The starting design was a nanobody (VHH) modelled against a bacterial polymerase beta nucleotidyltransferase domain-containing protein, where it lay across a helix and reached onto a neighbouring strand.

Target sequence: MGGIVDLDKQLLEKIVNLILSHKKPEKVVLFGSRAEGSSKKTSDIDIAVFAKDWTSRDFNIVKNCLEEEIATPLKFDVVNFYGLTKESLKTNILKKGRVIYEA

Starting nanobody: QWQLVESGGGLVQAGGSLRLSCTASGFTISDFMFGWYRQTAGNEREWVAFIGSSGSTNYADSVKGRFTISRDNAKNTVYLQMNSLKPEDTAVYYCAAIDVLRATASWGQGTPVTVSS

Here is the predicted structure of the unmutated complex.
């Protein structure tokens, strides 16, 4: 019980660590199946970054760092919240996402 | 009131050492990850080191092998031991405390470090 919580917290802390080590955002939100409790061991890790001053290069660097530095075969999907055009996805992130960092 | 206070900054000769402290008041640090950042005039804050709530560490390449971040939960304090200091380490150093489960973050006011050649 405690070990499972610590491992989850350690993963979240490592995600936030690697994002903030690159560039400080306004907010970081875990979304998708991992935020909604429907994930499987093989599910991707979906992360929304709220950062108006990040470029596509910033998001690519962060995605690569997460996949390289975290010892997992899973893929990370890192999206710019402010660049999203689909309202249903934006609403899902805001209503069902799990905030893991807010400035 | 919830506060982080950095201390231990000052003037030091190149090759010297300083130990920075970041002490929390109003909350206990056991559930928080911590980071050290530094900032020079006209530039964005640069990440230096992180320590997780369970003690794991990560360092920027520019300080790896020279700086060590540590925590003492009993003293409610996080440290940055800075060895083999270089003039390019001159900056204002800030600590930040982050609770990823509550998504809360606090920043200190900073402590200046000057490394003379």
């Amino acid at each position: 019980m405690g070990g499972i919580v610590d491992l989850d917290k350690q993963l979240l802390e490592k995600i936030v660590n690697l994002i903030l080590s690159h560039k400080k955002p306004e907010k970081v939100v875990l979304f998708g199946s991992r935020a909604e409790g429907s994930s499987k061991k093989t599910s991707d890790i979906d992360i929304a970054v709220f950062a108006k001053d990040w470029t596509s290069r910033d998001f690519n660097i962060v995605k690569n760092c997460l996949e390289e530095e975290i010892a997992t075969p899973l893929k990370f999907d890192v999206v710019n919240f402010y660049g999203l055009t689909k309202e249903s996805l934006k609403t899902n992130i805001l209503k069902k996402g799990r905030v893991i960092y807010e400035a | 009131q919830w506060q982080l206070v950095e201390s231990g900054g000052g003037l030091v000769q190149a090759g010297g050492s300083l130990r920075l402290s970041c002490t929390a008041s109003g909350f206990t640090i056991s559930d928080f990850m911590f980071g050290w950042y530094r900032q020079t005039a006209g530039n964005e804050r640069e990440w230096v080191a992180f320590i997780g709530s369970s003690g794991s560490t990560n360092y920027a390449d520019s300080v790896k092998g020279r700086f060590t971040i540590s925590r003492d939960n009993a003293k409610n304090t996080v440290y940055l031991q800075m060895n083999s200091l270089k003039p390019e380490d001159t900056a204002v150093y800030y600590c930040a405390a982050i609770d990823v489960l509550r998504a809360t973050a606090s920043w200190g006011q900073g402590t200046p470090v000057t490394v003379s050649s």

Every structure and outcome here is a computed prediction, with no measured affinity behind it. Numbering runs sequentially along each chain and follows no antibody scheme.

Along the helix, the binder's Met33 (CDR1), Phe50 (CDR2) and Val100 (CDR3) covered a stretch from target Leu12 to Ser21. Polar contacts bordered this patch: the binder's Asp31 paired with target Lys9, and its Ser53, Ser54 and Asn58 hydrogen-bonded to target Glu13, Gln10 and Asn17, respectively. CDR3 met the strand through Ile98 and Ala103, while framework Trp47 and Trp107 rested on target Ser21 and Lys24. Each variant carried one swap in the template, meaning the best design so far, which at first was this starting nanobody.

M33N was predicted to be severely damaging. The binder's methionine had lain against target Glu13, Val16 and Asn17, and with asparagine the nanobody could not be placed reliably. A shorter, polar side chain probably made a poor cover for the hydrophobic valine.

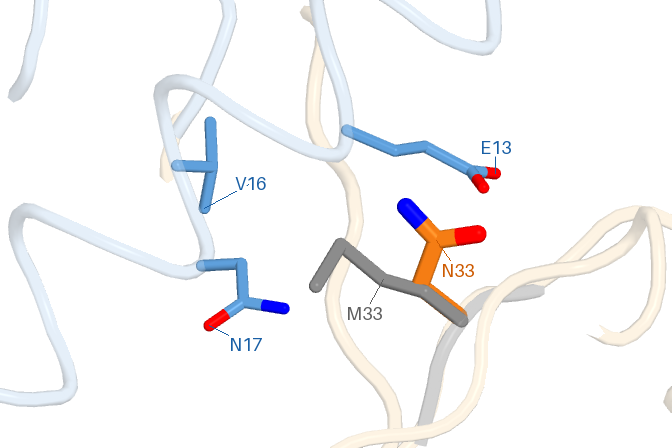
M33N laid onto the template's pose, with the old side chain gray, the new one orange, and target Glu13, Val16 and Asn17 blue. In every panel, a dashed line is a polar contact in that particular model; some don't hold up in repeat predictions, and the text doesn't count them.

S53W gave a far poorer predicted binder. Ser53 in CDR2 had held target Glu13 through both side-chain and backbone hydrogen bonds, whereas the variant had no dependable pose. Tryptophan removed the hydroxyl and added a large ring system, and either could have upset this close polar contact.

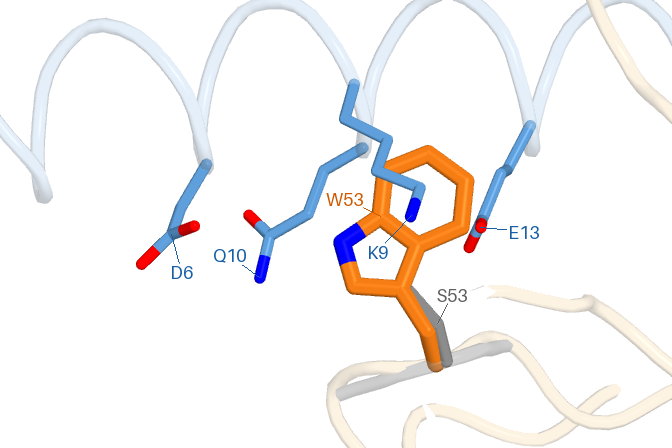
S53W overlaid on the template's pose, beside target Asp6, Lys9, Gln10 and Glu13.

A105R was computed to be strongly unfavorable. Ala105 in CDR3 had only grazed target Tyr101 and Glu102. Arginine might seem a natural partner for that glutamate, but no convincing complex emerged, perhaps because so long a side chain lacked room beside the strand.

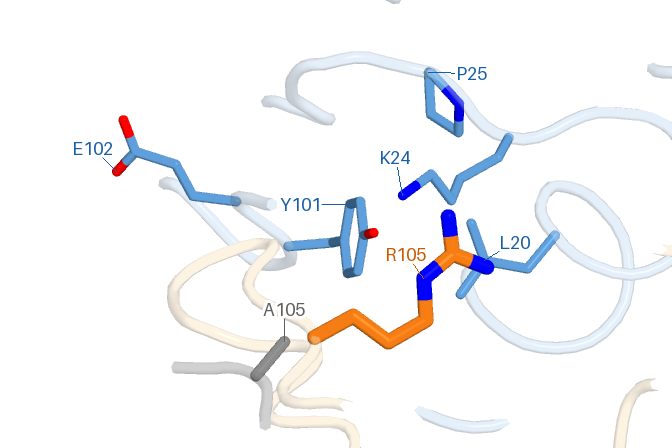
A105R on the template's pose, with target Leu20, Lys24, Pro25, Tyr101 and Glu102.

With S53M, predicted binding was much poorer. The binder's serine again gave up the hydroxyl that bonded to target Glu13, and the docking became uncertain. Since flexible methionine fared like rigid tryptophan, the position appeared to need something small, polar or both.

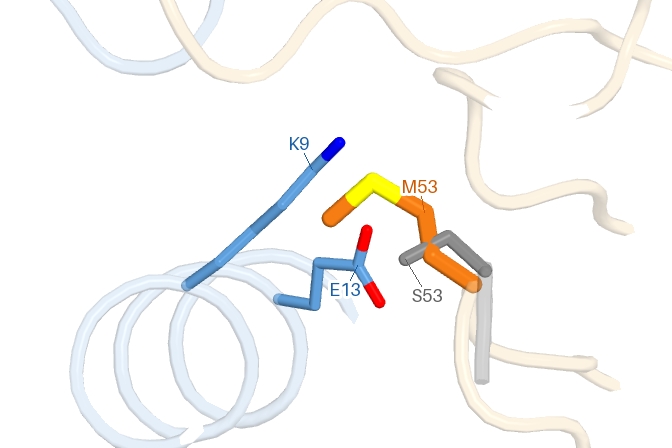
S53M superimposed on the template's pose, near target Lys9 and Glu13.

The swap D31N was predicted to be highly damaging. Asp31 in CDR1 had made a salt bridge and a backbone hydrogen bond with target Lys9, and the variant could not be positioned with confidence. Asparagine is nearly the same size as aspartate but neutral, which pointed to the lost charge as the cause.

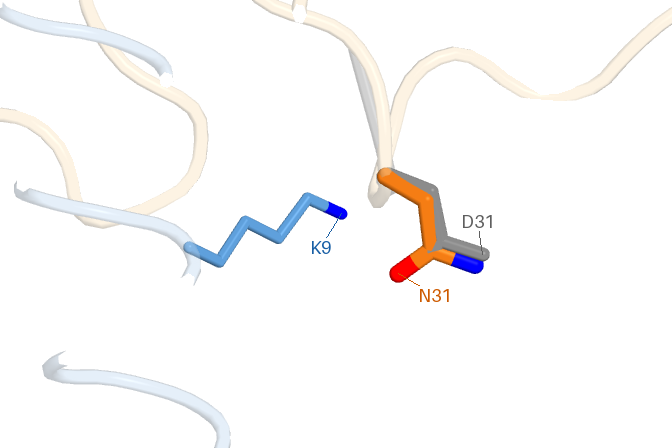
D31N laid onto the template's pose, next to target Lys9.

F50I was a much poorer predicted binder. The CDR2 phenylalanine had spread over target Asn17, Leu20 and Ser21, and isoleucine left no trustworthy arrangement to inspect. Hydrophobicity alone seemed insufficient, as a short branched side chain cannot offer the broad face of a ring.

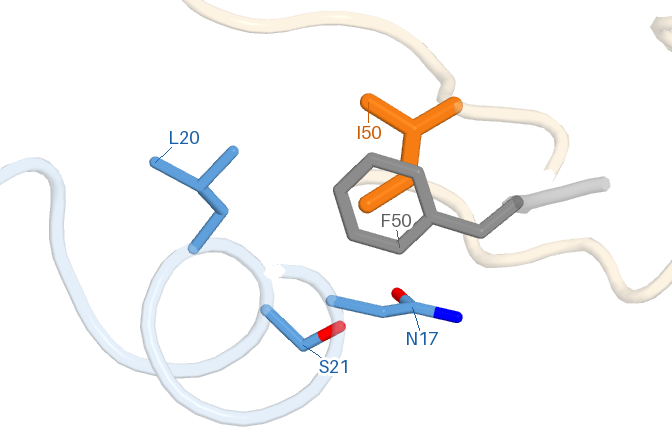
F50I with target Asn17, Leu20 and Ser21.

For V100Y, the computed effect was very unfavorable. Val100 in CDR3 had nestled among target Leu12, Glu13 and Val16, on adjacent turns of the helix. The variant found no well-defined fit, plausibly because tyrosine was too large for a site that suited a compact aliphatic group.

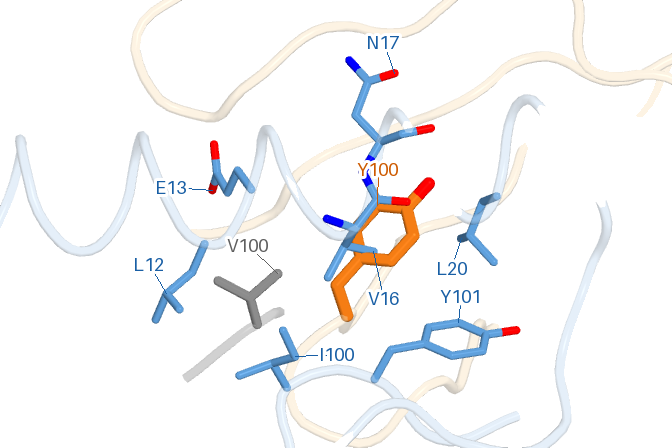
V100Y on the template's pose, amid target residues including Leu12, Glu13, Val16 and Tyr101.

N58L was predicted to do heavy damage. The binder's Asn58 had hydrogen-bonded to target Asn17, and with leucine the binding mode was unresolved. Leucine has a similar outline but no side-chain donor or acceptor, so the amide's polarity probably mattered.

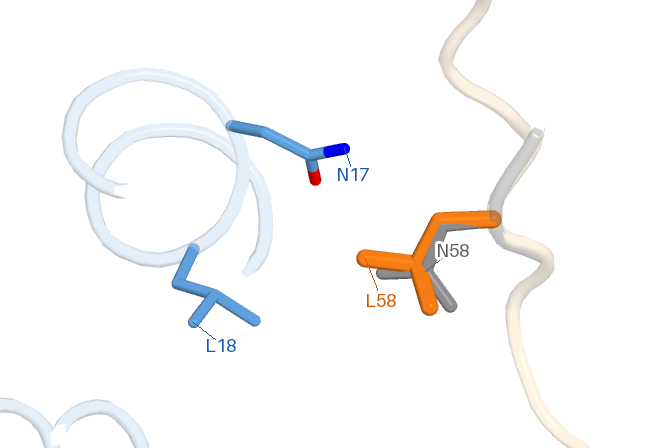
N58L overlaid on the template's pose, by target Asn17 and Leu18.

A103G was predicted to be advantageous and became the template. Ala103 in CDR3 had leaned on target Val99, Ile100 and Tyr101, whereas glycine formed a backbone-to-backbone hydrogen bond with target Glu102. Losing the methyl group may have let the loop approach the strand, or bend in a way that alanine disfavors. A side chain in contact with the target is not necessarily helping.

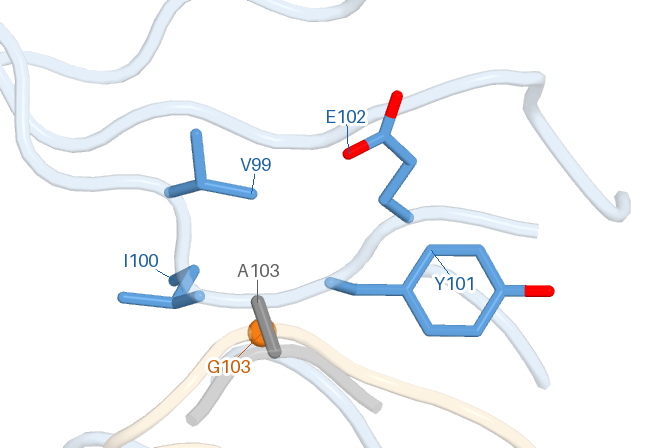
A103G alongside target Val99, Ile100, Tyr101 and Glu102.

On this new template, A105P was computed to be sharply unfavorable. Proline sat against target Tyr101, as alanine by then did, but the binder's Phe50 lost contact with target Ser21 and its Trp107 with target Lys24. Proline restricts the backbone and lacks an amide hydrogen, so it may have reshaped CDR3 and shifted the nanobody.

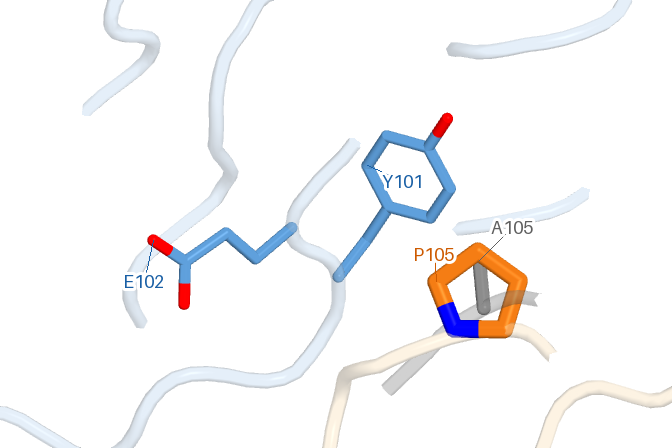
A105P with target Tyr101 and Glu102.

M33Q yielded a far poorer predicted binder. In place of the methionine's packing against target Glu13, Val16 and Asn17, there was no credible model of the interface. Glutamine has roughly methionine's reach, which suggested that shortness alone had not explained the asparagine result and that polarity was also unwelcome.

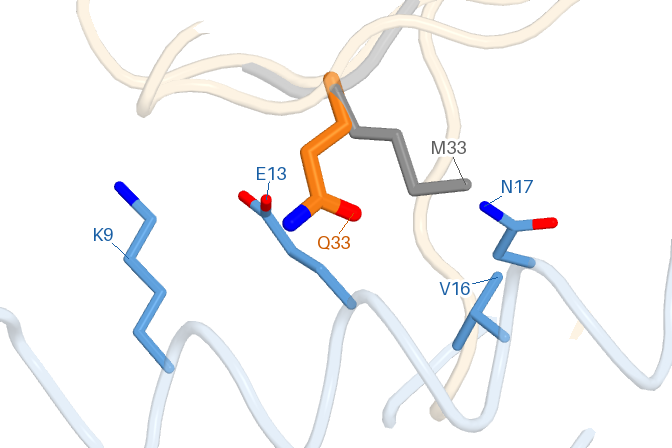
M33Q set onto the template's pose, with target Lys9, Glu13, Val16 and Asn17.

G103Y was predicted to be very damaging. The binder's glycine had bonded to the main chain of target Glu102, while the tyrosine variant had no settled orientation. An aromatic ring probably kept the two backbones apart.

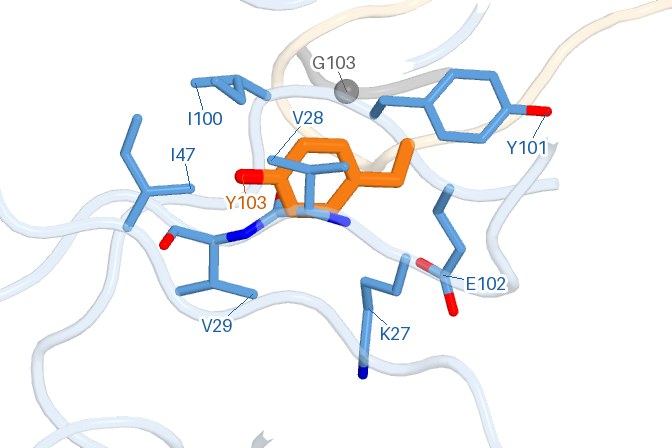
G103Y on the template's pose, near target residues including Val28, Ile100, Tyr101 and Glu102.

M33Y came out as strongly unfavorable in the computation. Tyrosine offered ample surface to target Glu13, Val16 and Asn17, yet gave no reliable complex. Taken together, the swaps at binder position 33 suggested that methionine suited the helix by being at once nonpolar, slender and flexible.

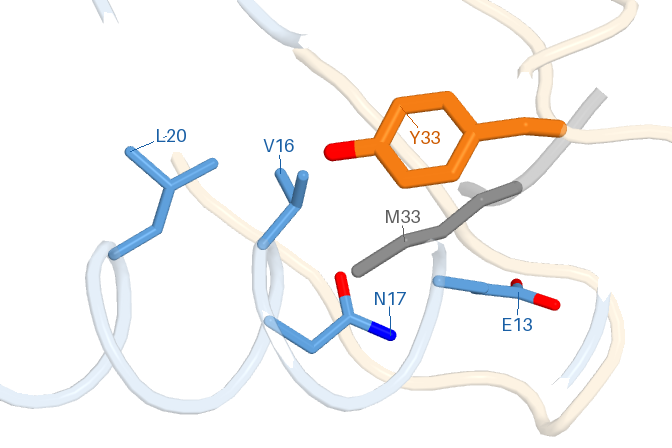
M33Y beside target Glu13, Val16, Asn17 and Leu20.

Predicted binding was far poorer with G103I. The template's backbone bond to target Glu102 gave way to an uncertain placement of the whole nanobody. With glycine ahead of alanine, and isoleucine and tyrosine far behind glycine, close backbone approach seemed to matter more here than hydrophobic surface.

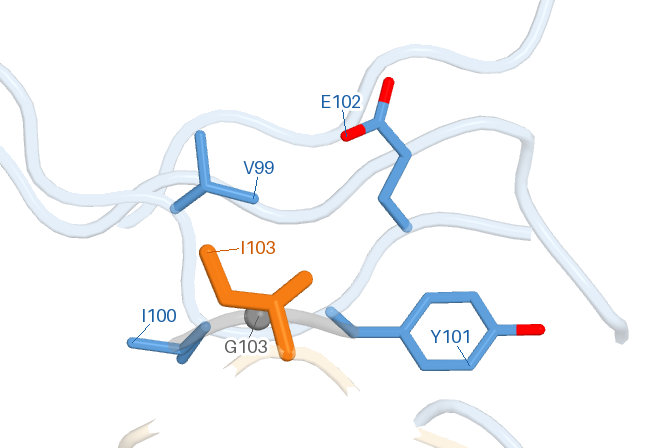
G103I with target Val99, Ile100, Tyr101 and Glu102.

L101I was a better predicted binder and joined A103G in the template. Both leucine and isoleucine at this CDR3 position lay against target Lys9, whose side chain has a long nonpolar stem. The contacts did not explain the gain, although branching nearer the backbone might have steadied the loop.

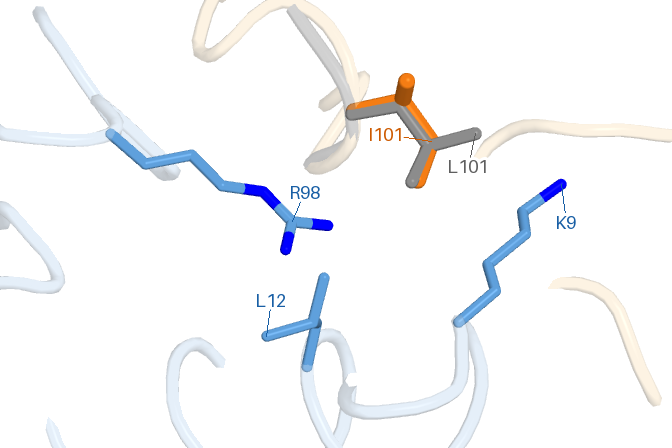
L101I near target Lys9, Leu12 and Arg98.

R102S was predicted to be severely damaging. The binder's Arg102 had only brushed target Val99, and serine did the same. Elsewhere, however, the template's hydrogen bonds from binder Ser53 to target Gln10 and from binder Asn58 to target Asn17 disappeared. The arginine may therefore have acted indirectly, supporting a CDR3 shape that kept CDR2 seated.

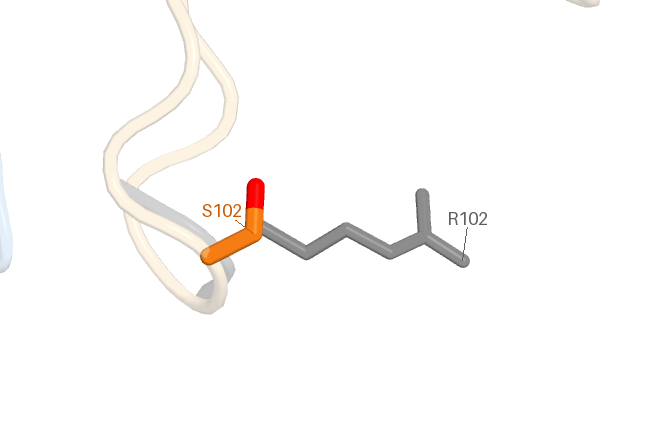
R102S, with no target residue close enough to be drawn.

F32I was computed to be favorable and was carried forward with A103G and L101I. Before and after the swap, this CDR1 residue made only marginal contact with target Glu13, so the interface offered no clear reason. One possibility was a subtle effect on its binder neighbours, Asp31 and Met33.

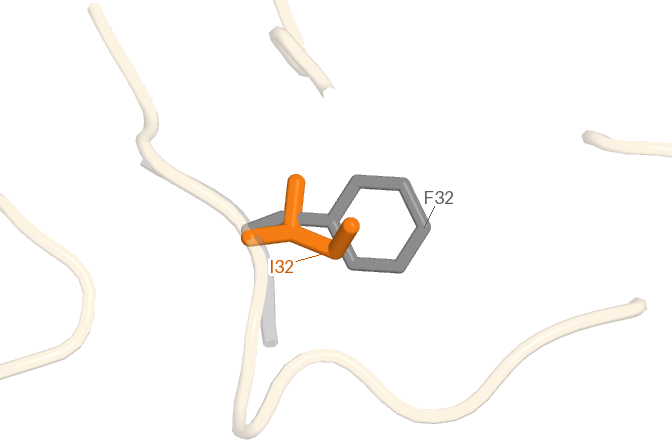
F32I, with no target residue within drawing distance.

D31E was predicted to be tolerated, with about the same result as the template, which kept aspartate. Glutamate preserved the salt bridge to target Lys9 but lost the backbone hydrogen bond, while the binder's Ser53 gained a hydrogen bond to that lysine. Set beside D31N, this implied that negative charge mattered more than side-chain length.

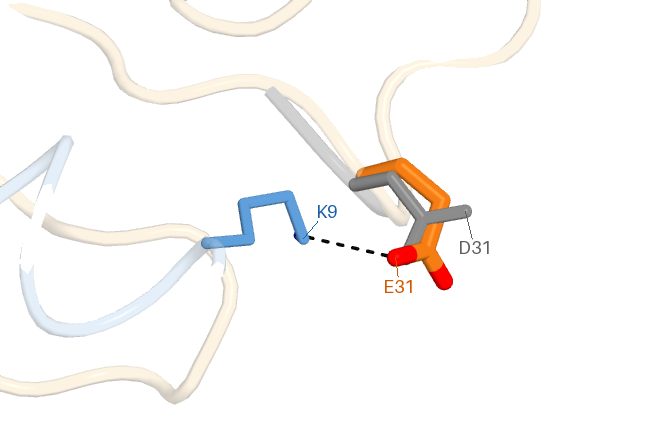
D31E next to target Lys9.

G52S was computed to be essentially neutral and was not retained. Glycine and serine at this CDR2 position both just skimmed target Glu13. Apparently there was room for a small side chain, but little for it to contribute.

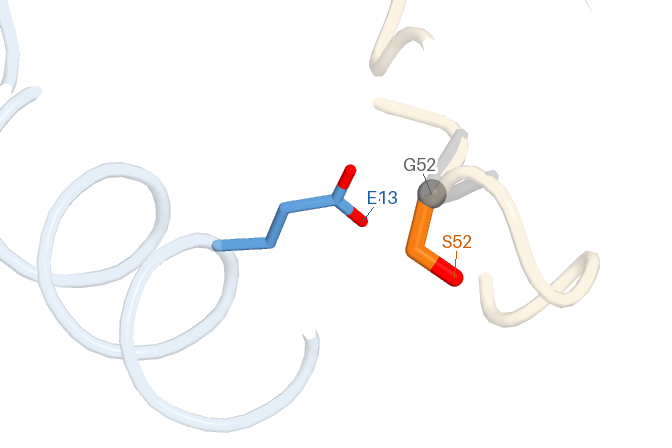
G52S beside target Glu13.

The best design overall combined F32I, L101I and A103G. It was a far better predicted binder than the starting nanobody, and its interface was modelled with confidence.

Final nanobody: QWQLVESGGGLVQAGGSLRLSCTASGFTISDIMFGWYRQTAGNEREWVAFIGSSGSTNYADSVKGRFTISRDNAKNTVYLQMNSLKPEDTAVYYCAAIDVIRGTASWGQGTPVTVSS

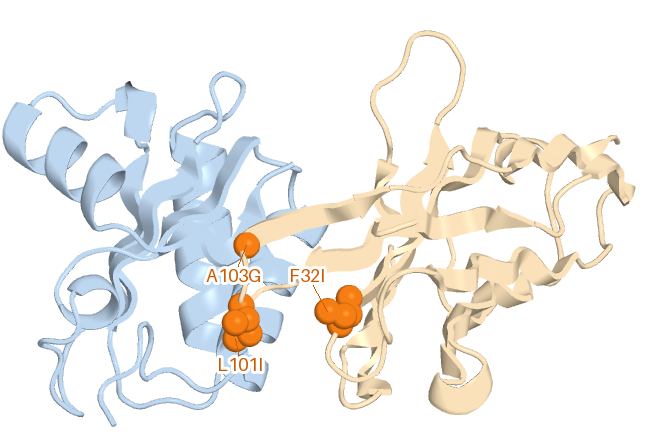
The whole final complex, with the target pale blue, the binder pale orange, and the side chains that differ from the start as orange spheres.

Against this target, the predictions favored a binder that covered the helix with closely fitted nonpolar side chains: flexible methionine at 33, an aromatic ring at 50, compact valine at 100 and isoleucine at 101. Around that patch they favored an acidic residue at 31 for target Lys9, a small hydroxyl side chain at 53 for target Gln10 and Glu13, and an amide at 58 for target Asn17. At the strand, small residues did best, with the binder's Gly103 and Ala105 both bonding backbone to backbone with target Glu102 in the final model. The binder's Ile32 and Arg102 were also preferred, despite little direct contact.

The predictions argued against neutralizing binder position 31, putting an amide or tyrosine at 33, trading the ring at 50 or the amide at 58 for a branched aliphatic group, adding bulk at 53, 100 or 103, shortening 102 to serine, and placing arginine or proline at 105.